The target was a bacterial dienelactone hydrolase domain-containing protein, with the sequence: MKRFQQMWNPRAAFAAYIPLYASCSMTFIGDTDLSPAPIRQFHGAADDYVPVAPCRPYFERLRAAGRDVQLTEYPDAHHGYDNPLGNKTPTVAKGSQSVRACKLKEEPLGTIINAETGQPFTYKDPCVQIDPHTGYNESAANATRKAVKDFVRTVFKLER

The starting design was a 70-residue minibinder, with the sequence: MSALAQIDLFPDLPPDRPDEFLDRLEELLRRSGYFIARATFRRDKRRLTVTVTEYPDGSKVIELFEKKLD

Folding the sequences together gives this model.
């Protein structure tokens, strides 16, 4: 959706992109083709719903290409770590599906391939697991909100 | 209401008040419930827009846009 919107709005000056625990197996592969805008992603390293591990090589590839990108990881934070209404300890999200055990790659034209089968990924693939965790992490949430606010101030050149 | 909630924090472009703008952004970052929200203001002949989208899984994407007004 966002990639489609950006492609159809050529007059917009995209200034920055700040994902909070977004998947790196689908969202970021096309970003090198559209805009040099900085990226700041914040992610829980304990997130077993949307794992951070695919994001590390993706951000390294973008950085090697000269992009202004940063991935900030919080060692003890899980999925939903920024939501103050969430449980204060990691809690099983029963029945939810996770690709944490999948090896996924994006091919040209946006198809997500299961690297173990060589076929397009589906949620019926054997690597799909269930029952990941969610939970609020106050220190990571506070650090994220402060970092986002400071970054927006910098990008928009706002005075403190 | 099961649909995406749309929120416009500054429906009229406010005066150049960057601290208020940033405080509203922080409020959006504390919000949950599957939403899209935007805040727009004008500074130095630029229209500045922040869009915050929360997806059903709770993840968020914050997008910053700038348009020169001349």
């Amino acid at each position: 959706m966002k990639r489609f919107q950006q492609m159809w709005n050529p007059r917009a000056a995209f200034a920055a992109y700040i994902p909070l625990y977004a998947s790196c197996s689908m969202t970021f592969i096309g970003d090198t083709d559209l805009s040099p805008a900085p990226i700041r992603q914040f992610h829980g390293a304990a997130d077993d719903y949307v794992p951070v591990a695919p994001c590390r090589p993706y951000f390294e590839r973008l950085r090697a290409a000269g992009r202004d990108v940063q991935l900030t990881e919080y060692p003890d934070a899980h999925h939903g770590y920024d939501n103050p209404l969430g449980n204060k300890t990691p809690t099983v999200a029963k029945g939810s599906q996770s690709v944490r055990a999948c090896k996924l790659k994006e091919e040209p034209l946006g198809t997500i391939i299961n690297a173990e089968t060589g076929q397009p990924f589906t949620y019926k693939d054997p690597c799909v697991q269930i029952d990941p965790h969610t939970g609020y992490n106050e220190s990571a949430a506070n650090a994220t909100r402060k970092a986002v606010k400071d970054f927006v101030r910098t990008v928009f050149k706002l005075e403190r | 209401m099961s649909a995406l909630a749309q929120i416009d924090l500054f429906p009229d472009l406010p005066p150049d008040r960057p601290d208020e703008f940033l405080d509203r952004l922080e409020e959006l970052l504390r919000r949950s419930g599957y939403f899209i929200a935007r805040a727009t203001f004008r500074r130095d002949k630029r229209r500045l827009t922040v869009t915050v989208t929360e997806y059903p899984d709770g993840s968020k994407v914050i997008e910053l846009f700038e348009k020169k007004l001349d």

The site combined an exposed strand of the target, running from Ala13 to Leu20, with a neighboring helix bearing Arg145, Val148, Lys149, Val152, Arg153, Val155 and Phe156. Target loops added Tyr21, His79 and Asp82 at one end and Leu158 at the other. The binder's fourth strand paired with the target strand through backbone hydrogen bonds, while its first helix lay along the target helix.

All structures described here were computed models of the complex, and all binding outcomes were predictions drawn from them, not measurements. Each mutant was compared with the parent, meaning the best design up to that point.

Changing threonine 40 to valine, in the binder's second strand, left predicted binding about the same. Neither side chain made steady contact with the target, so replacing a hydroxyl with a methyl group probably mattered little to the interface. The starting design remained the parent.

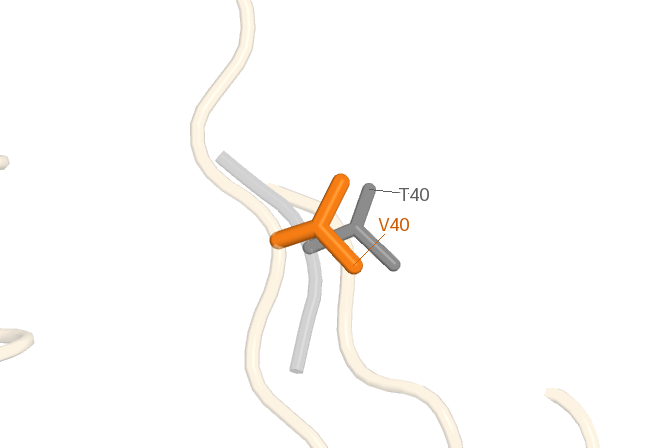
Threonine 40 (gray) to valine (orange), with no target residue (blue in the close-ups) near enough to be drawn. Throughout, dashed lines are the polar contacts of just the one model drawn; some don't hold up in repeat predictions, and the text doesn't count them.

Substitution of leucine 29 to methionine, in the first helix, made predicted binding stronger. Leucine had rested against target Arg145 and Val148; methionine kept both contacts and also reached Thr144. Its longer, unbranched side chain may have followed the helix surface more closely. Binder Glu26 also settled against target Arg145, while binder Val50 lost contact with target Phe156. This mutant became the parent.

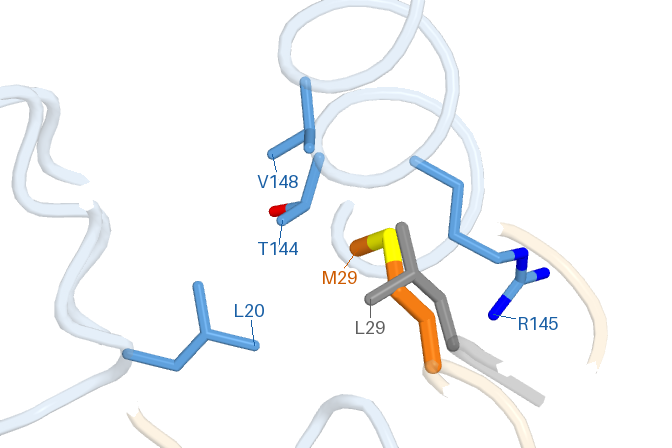
Leucine 29 to methionine, with target Leu20, Thr144, Arg145 and Val148.

When proline 18 was changed to tryptophan, predicted affinity fell. In the binder's first helix, proline had touched target Leu158, whereas the indole ring also reached Arg153, Glu159 and Arg160. The wider contact did not explain the result. Losing proline's backbone rigidity may have contributed, as may a lost contact between binder Tyr55 and target Phe4. Proline was retained.

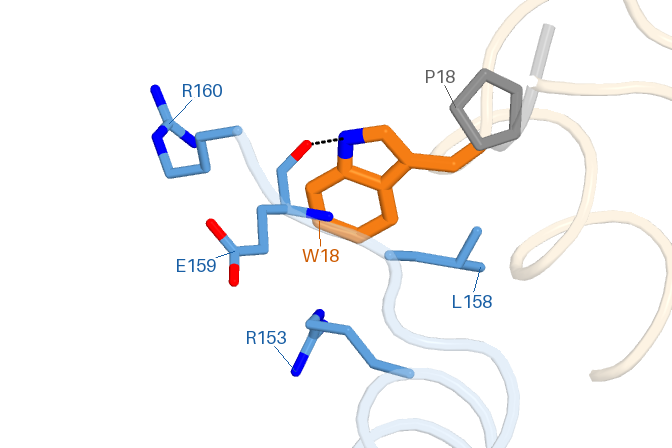
Proline 18 to tryptophan, with target Arg153, Leu158, Glu159 and Arg160.

The leucine 64 to tyrosine mutant was predicted to bind far worse. From the fourth strand, leucine had nestled among target Ala16, Val152, Val155 and Phe156. Tyrosine preserved the backbone hydrogen bonds to target Ala15 and Ala16 but traded Val155 for Ile18, and binder Phe21 lost contact with target Phe156. A rigid ring with a polar tip probably fitted this nonpolar pocket poorly. The substitution was discarded.

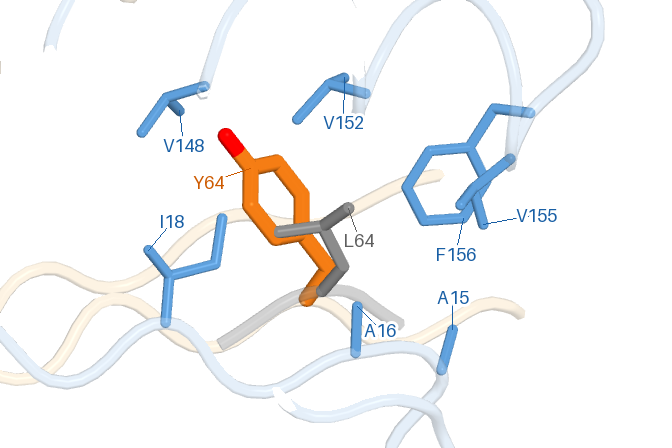
Leucine 64 to tyrosine, with target residues including Ala16, Ile18, Val152, Val155 and Phe156.

Changing aspartate 19 to glutamate, in the first helix, had little effect on predicted affinity. Aspartate had no stable partner on the target, while the longer glutamate formed a salt bridge with target Arg153. Ion pairs at the rim of an interface compete with water, which may be why this one brought no clear benefit. The parent was unchanged.

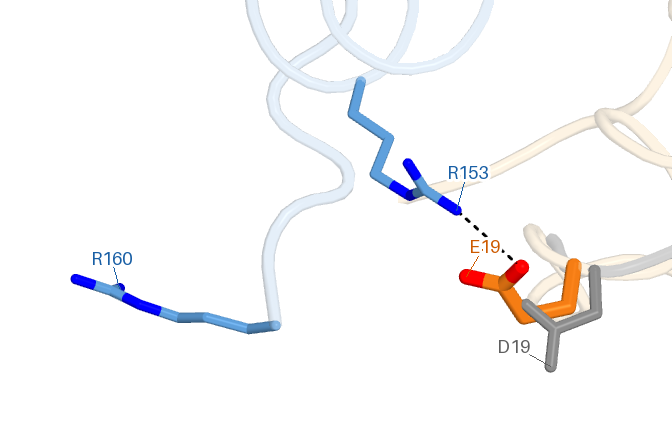
Aspartate 19 to glutamate, with target Arg153 and Arg160.

With aspartate 57 changed to methionine, predicted binding was much weaker. In the loop before the fourth strand, aspartate had hydrogen-bonded to target His79 through both backbone and side chain. Methionine made no lasting target contact, the binder shifted, and the salt bridge between binder Glu26 and target Arg145 disappeared. The short polar residue may have shaped the loop and helped to position the whole binder. Aspartate was kept.

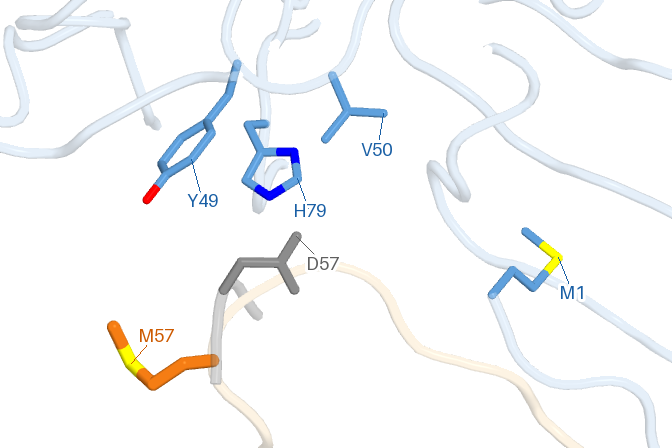
Aspartate 57 to methionine, with target Met1, Tyr49, Val50 and His79.

Substitution of lysine 60 to leucine, in the fourth strand, lowered predicted affinity. Leucine maintained the backbone pairing and side-chain contact with target Leu20 but could not replace lysine's salt bridge to target Asp82. Binder Arg31 took up a salt bridge with that aspartate, apparently without making up the loss. The mutant was set aside.

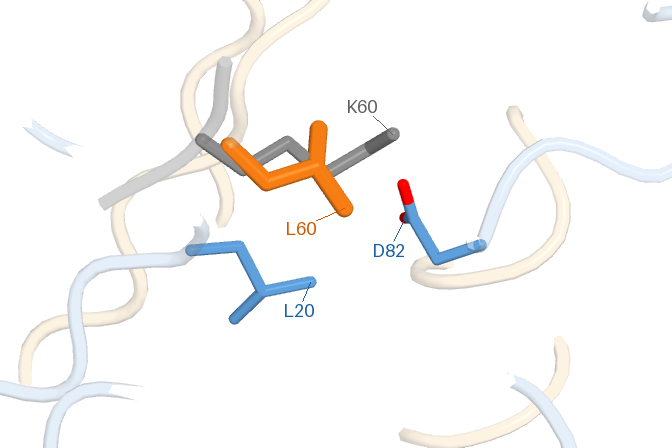
Lysine 60 to leucine, with target Leu20 and Asp82.

The phenylalanine 65 to glutamate mutant was predicted to bind about as well as the parent. The fourth-strand phenylalanine had lain against target Phe14, whereas glutamate only grazed target Ala12, Ala13, Ala15 and Phe156. The aromatic contact therefore seemed dispensable, as did the side-chain hydrogen bond from binder Asp57 to target His79, which was also lost. The substitution was not carried forward.

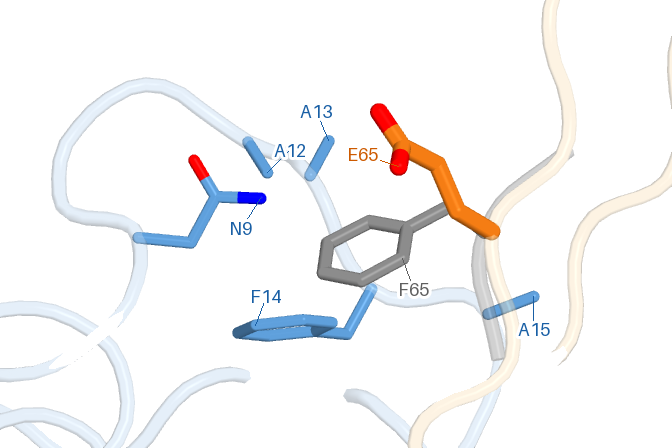
Phenylalanine 65 to glutamate, with target Asn9, Ala12, Ala13, Phe14 and Ala15.

Changing glutamate 26 to alanine weakened predicted binding. From the first helix, glutamate had lain against target Arg145 and Lys149 and formed salt bridges with both. Alanine kept only a nonpolar contact with Lys149. Binder Asp19 and Asp23 gained salt bridges to the same target helix, so the result suggested that the placement of the negative charge mattered. Glutamate was retained.

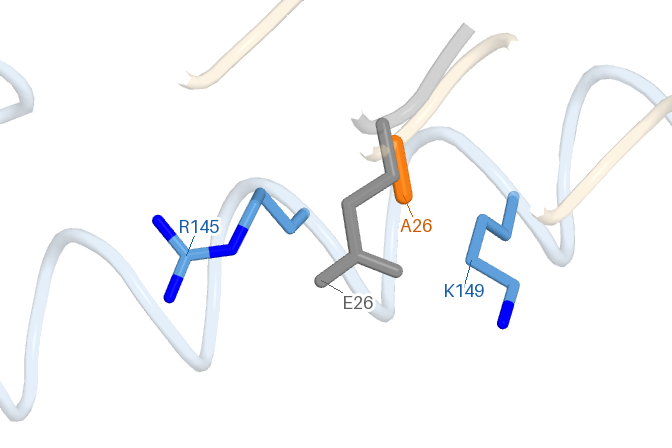
Glutamate 26 to alanine, with target Arg145 and Lys149.

When glutamate 66 was changed to tyrosine, in the fourth strand, predicted affinity fell. Tyrosine kept the backbone hydrogen bond to target Ala13 and added a side-chain contact with it. Binder Asp57 lost a hydrogen bond to target His79, but that loss had been tolerated in the position 65 mutant, so the contacts offered no clear explanation. The parent stayed as it was.

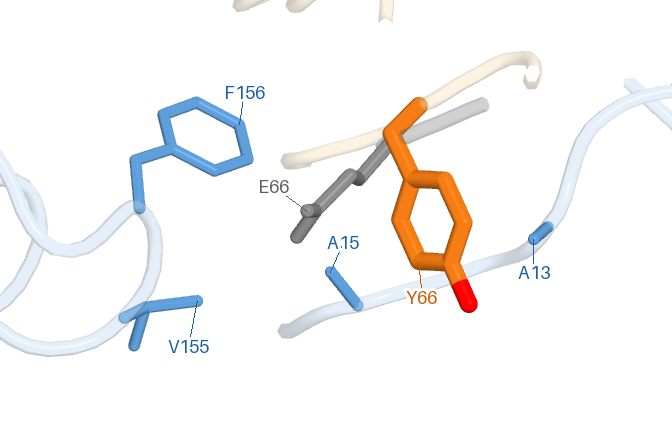
Glutamate 66 to tyrosine, with target Ala13, Ala15, Val155 and Phe156.

Substitution of leucine 64 to phenylalanine gave weaker predicted binding. Like tyrosine at this position, phenylalanine reached target Ile18, lost Val155 and was accompanied by the separation of binder Phe21 from target Phe156. The penalty was smaller than with tyrosine, suggesting that the ring itself fitted poorly and that the hydroxyl had added a further cost. Leucine was kept.

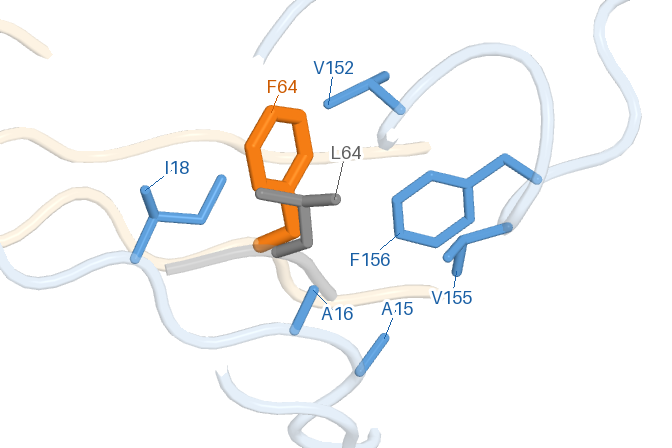
Leucine 64 to phenylalanine, with target residues including Ala16, Ile18, Val152, Val155 and Phe156.

The phenylalanine 21 to tyrosine mutant was predicted to bind worse. Both rings projected from the first helix onto target Phe156, so the contacts alone did not account for the difference. One possibility was that the added hydroxyl sat in nonpolar surroundings without a hydrogen-bonding partner. The substitution was dropped.

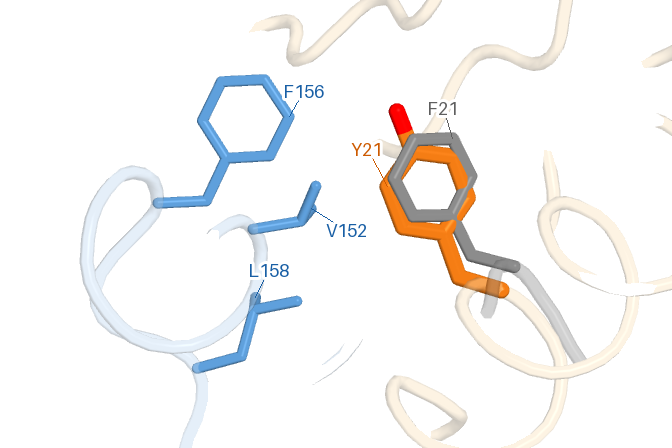
Phenylalanine 21 to tyrosine, with target Val152, Phe156 and Leu158.

Changing proline 18 to lysine reduced predicted affinity. Lysine gave up the contact with target Leu158 and lay beside target Arg160, bringing like charges together. Repulsion may have contributed, although uncharged tryptophan had also been unfavorable here, and both mutants lost the contact between binder Tyr55 and target Phe4. Proline's compact, rigid ring may itself have been useful, and it remained in the parent.

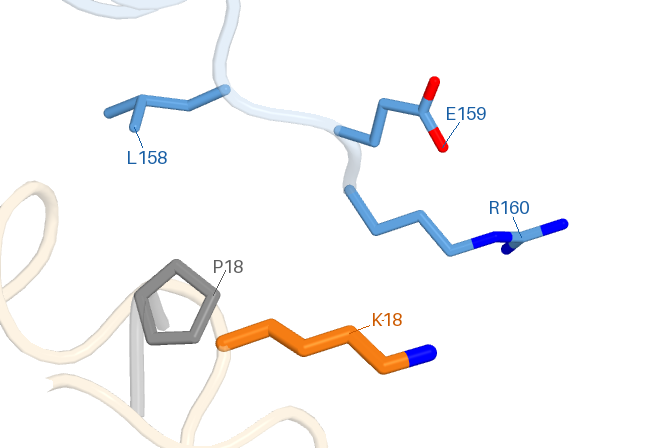
Proline 18 to lysine, with target Leu158, Glu159 and Arg160.

With leucine 48 changed to phenylalanine, in the third strand, predicted binding was essentially unchanged. Either side chain touched target Phe156, although in the mutant binder Arg46 no longer hydrogen-bonded to that residue's backbone. This position appeared to have room for a larger nonpolar group without benefiting from it. The mutant was not adopted.

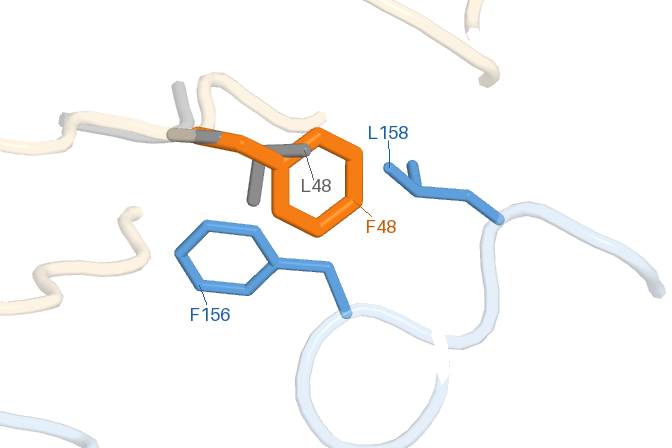
Leucine 48 to phenylalanine, with target Phe156 and Leu158.

When leucine 64 was changed to tryptophan, predicted affinity fell sharply. Backbone pairing with target Ala15 and Ala16 survived, but the side chain lost target Val155, and binder Phe21 again parted from target Phe156. Every aromatic residue tried here shared these losses, which suggested that the pocket suited the smaller, branched shape of leucine. The parent was retained.

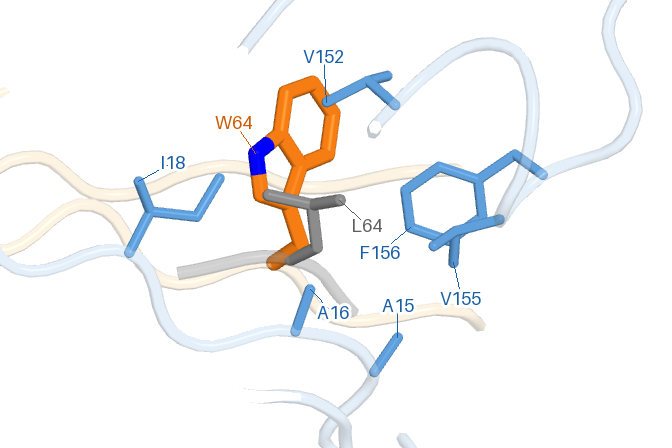
Leucine 64 to tryptophan, with target residues including Ala16, Val152, Val155 and Phe156.

Substitution of lysine 60 to phenylalanine made predicted binding much weaker. The backbone still paired with target Leu20, and the ring touched target Leu20, Tyr21 and Asp82, but the salt bridge was gone. Leucine had removed the same charge at a smaller cost, so pressing a bulky nonpolar ring against the target carboxylate may have added to the penalty. Lysine was kept.

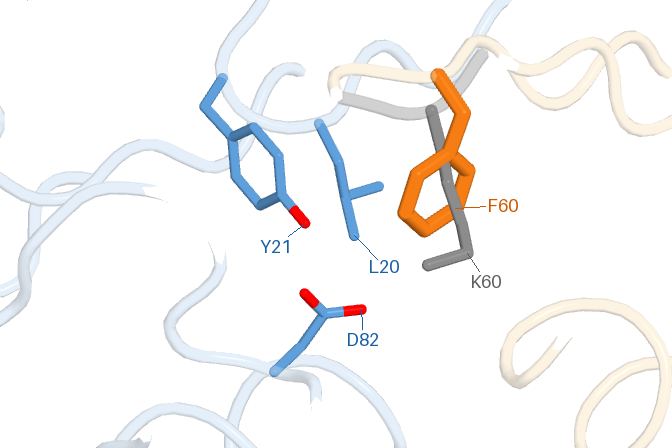
Lysine 60 to phenylalanine, with target Leu20, Tyr21 and Asp82.

When arginine 43 was changed to tyrosine, in the second strand, predicted affinity rose. Arginine had rested on target Leu158; tyrosine preserved that contact and added a hydrogen bond to the backbone of target Glu159, with no changes elsewhere. A ring tipped with a hydroxyl plausibly suited a loop offering both a nonpolar side chain and exposed backbone. This mutant, which also carried Met29, became the parent.

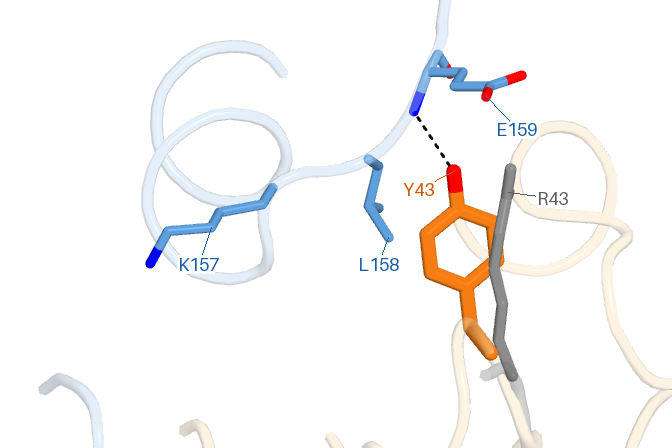
Arginine 43 to tyrosine, with target Lys157, Leu158 and Glu159.

Changing serine 59 to valine, in the fourth strand, made no appreciable difference to predicted binding. Valine kept serine's contact with target Tyr21 and also reached target Ala22, but the extra nonpolar contact was apparently of little value. Serine was retained.

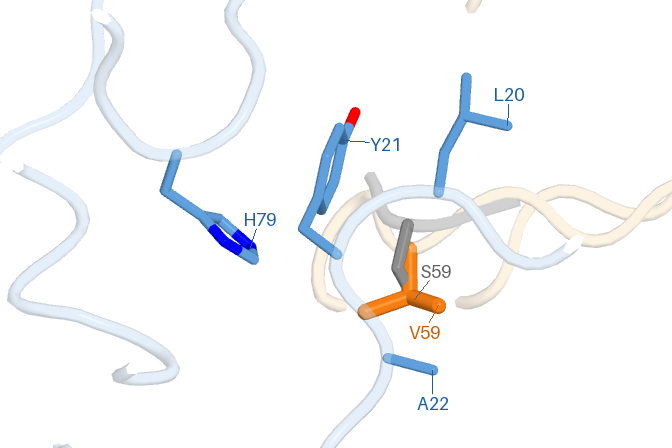
Serine 59 to valine, with target Leu20, Tyr21, Ala22 and His79.

The best design overall combined leucine 29 to methionine with arginine 43 to tyrosine. It was predicted to bind better than the starting design, and its interface was modeled with confidence. Its sequence was: MSALAQIDLFPDLPPDRPDEFLDRLEELMRRSGYFIARATFRYDKRRLTVTVTEYPDGSKVIELFEKKLD

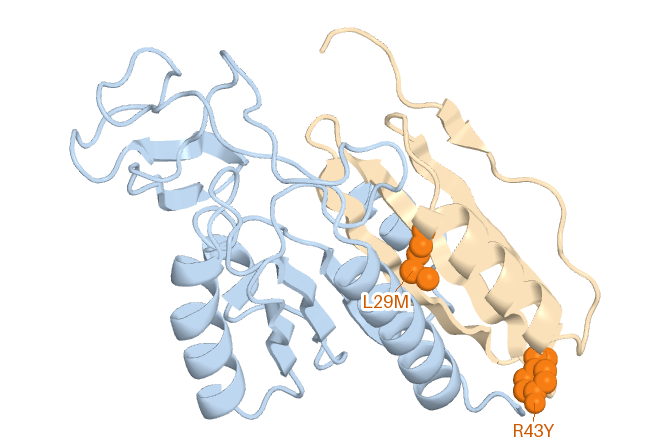
The final complex, with the target in pale blue, the binder in pale orange and binder Met29 and Tyr43 as orange spheres.

Taken together, the predictions favored a binder that paired its fourth strand with the target's exposed strand and covered the adjacent helix with closely fitting nonpolar side chains. Leucine was preferred at binder position 64, against target Val152, Val155 and Phe156, with phenylalanine at position 21 and proline at position 18. The gains came at the edges of this patch, from a flexible methionine at position 29, near target Arg145 and Val148, and from a tyrosine at position 43 that both covered target Leu158 and hydrogen-bonded to the neighboring backbone. Among polar residues, the predictions favored an acidic side chain at position 26 for target Arg145 and Lys149, a basic one at position 60 for target Asp82, and aspartate at position 57 beside target His79.

The predictions disfavored aromatic rings at position 64, nonpolar replacements at positions 26, 57 and 60, tyrosine at positions 21 and 66, and tryptophan or lysine at position 18. The substitutions tried at positions 19, 40, 48, 59 and 65 were tolerated without benefit. Additional contacts alone did not reliably raise predicted affinity; the favored substitutions kept a residue's existing contacts and extended them with chemistry suited to the neighboring target surface.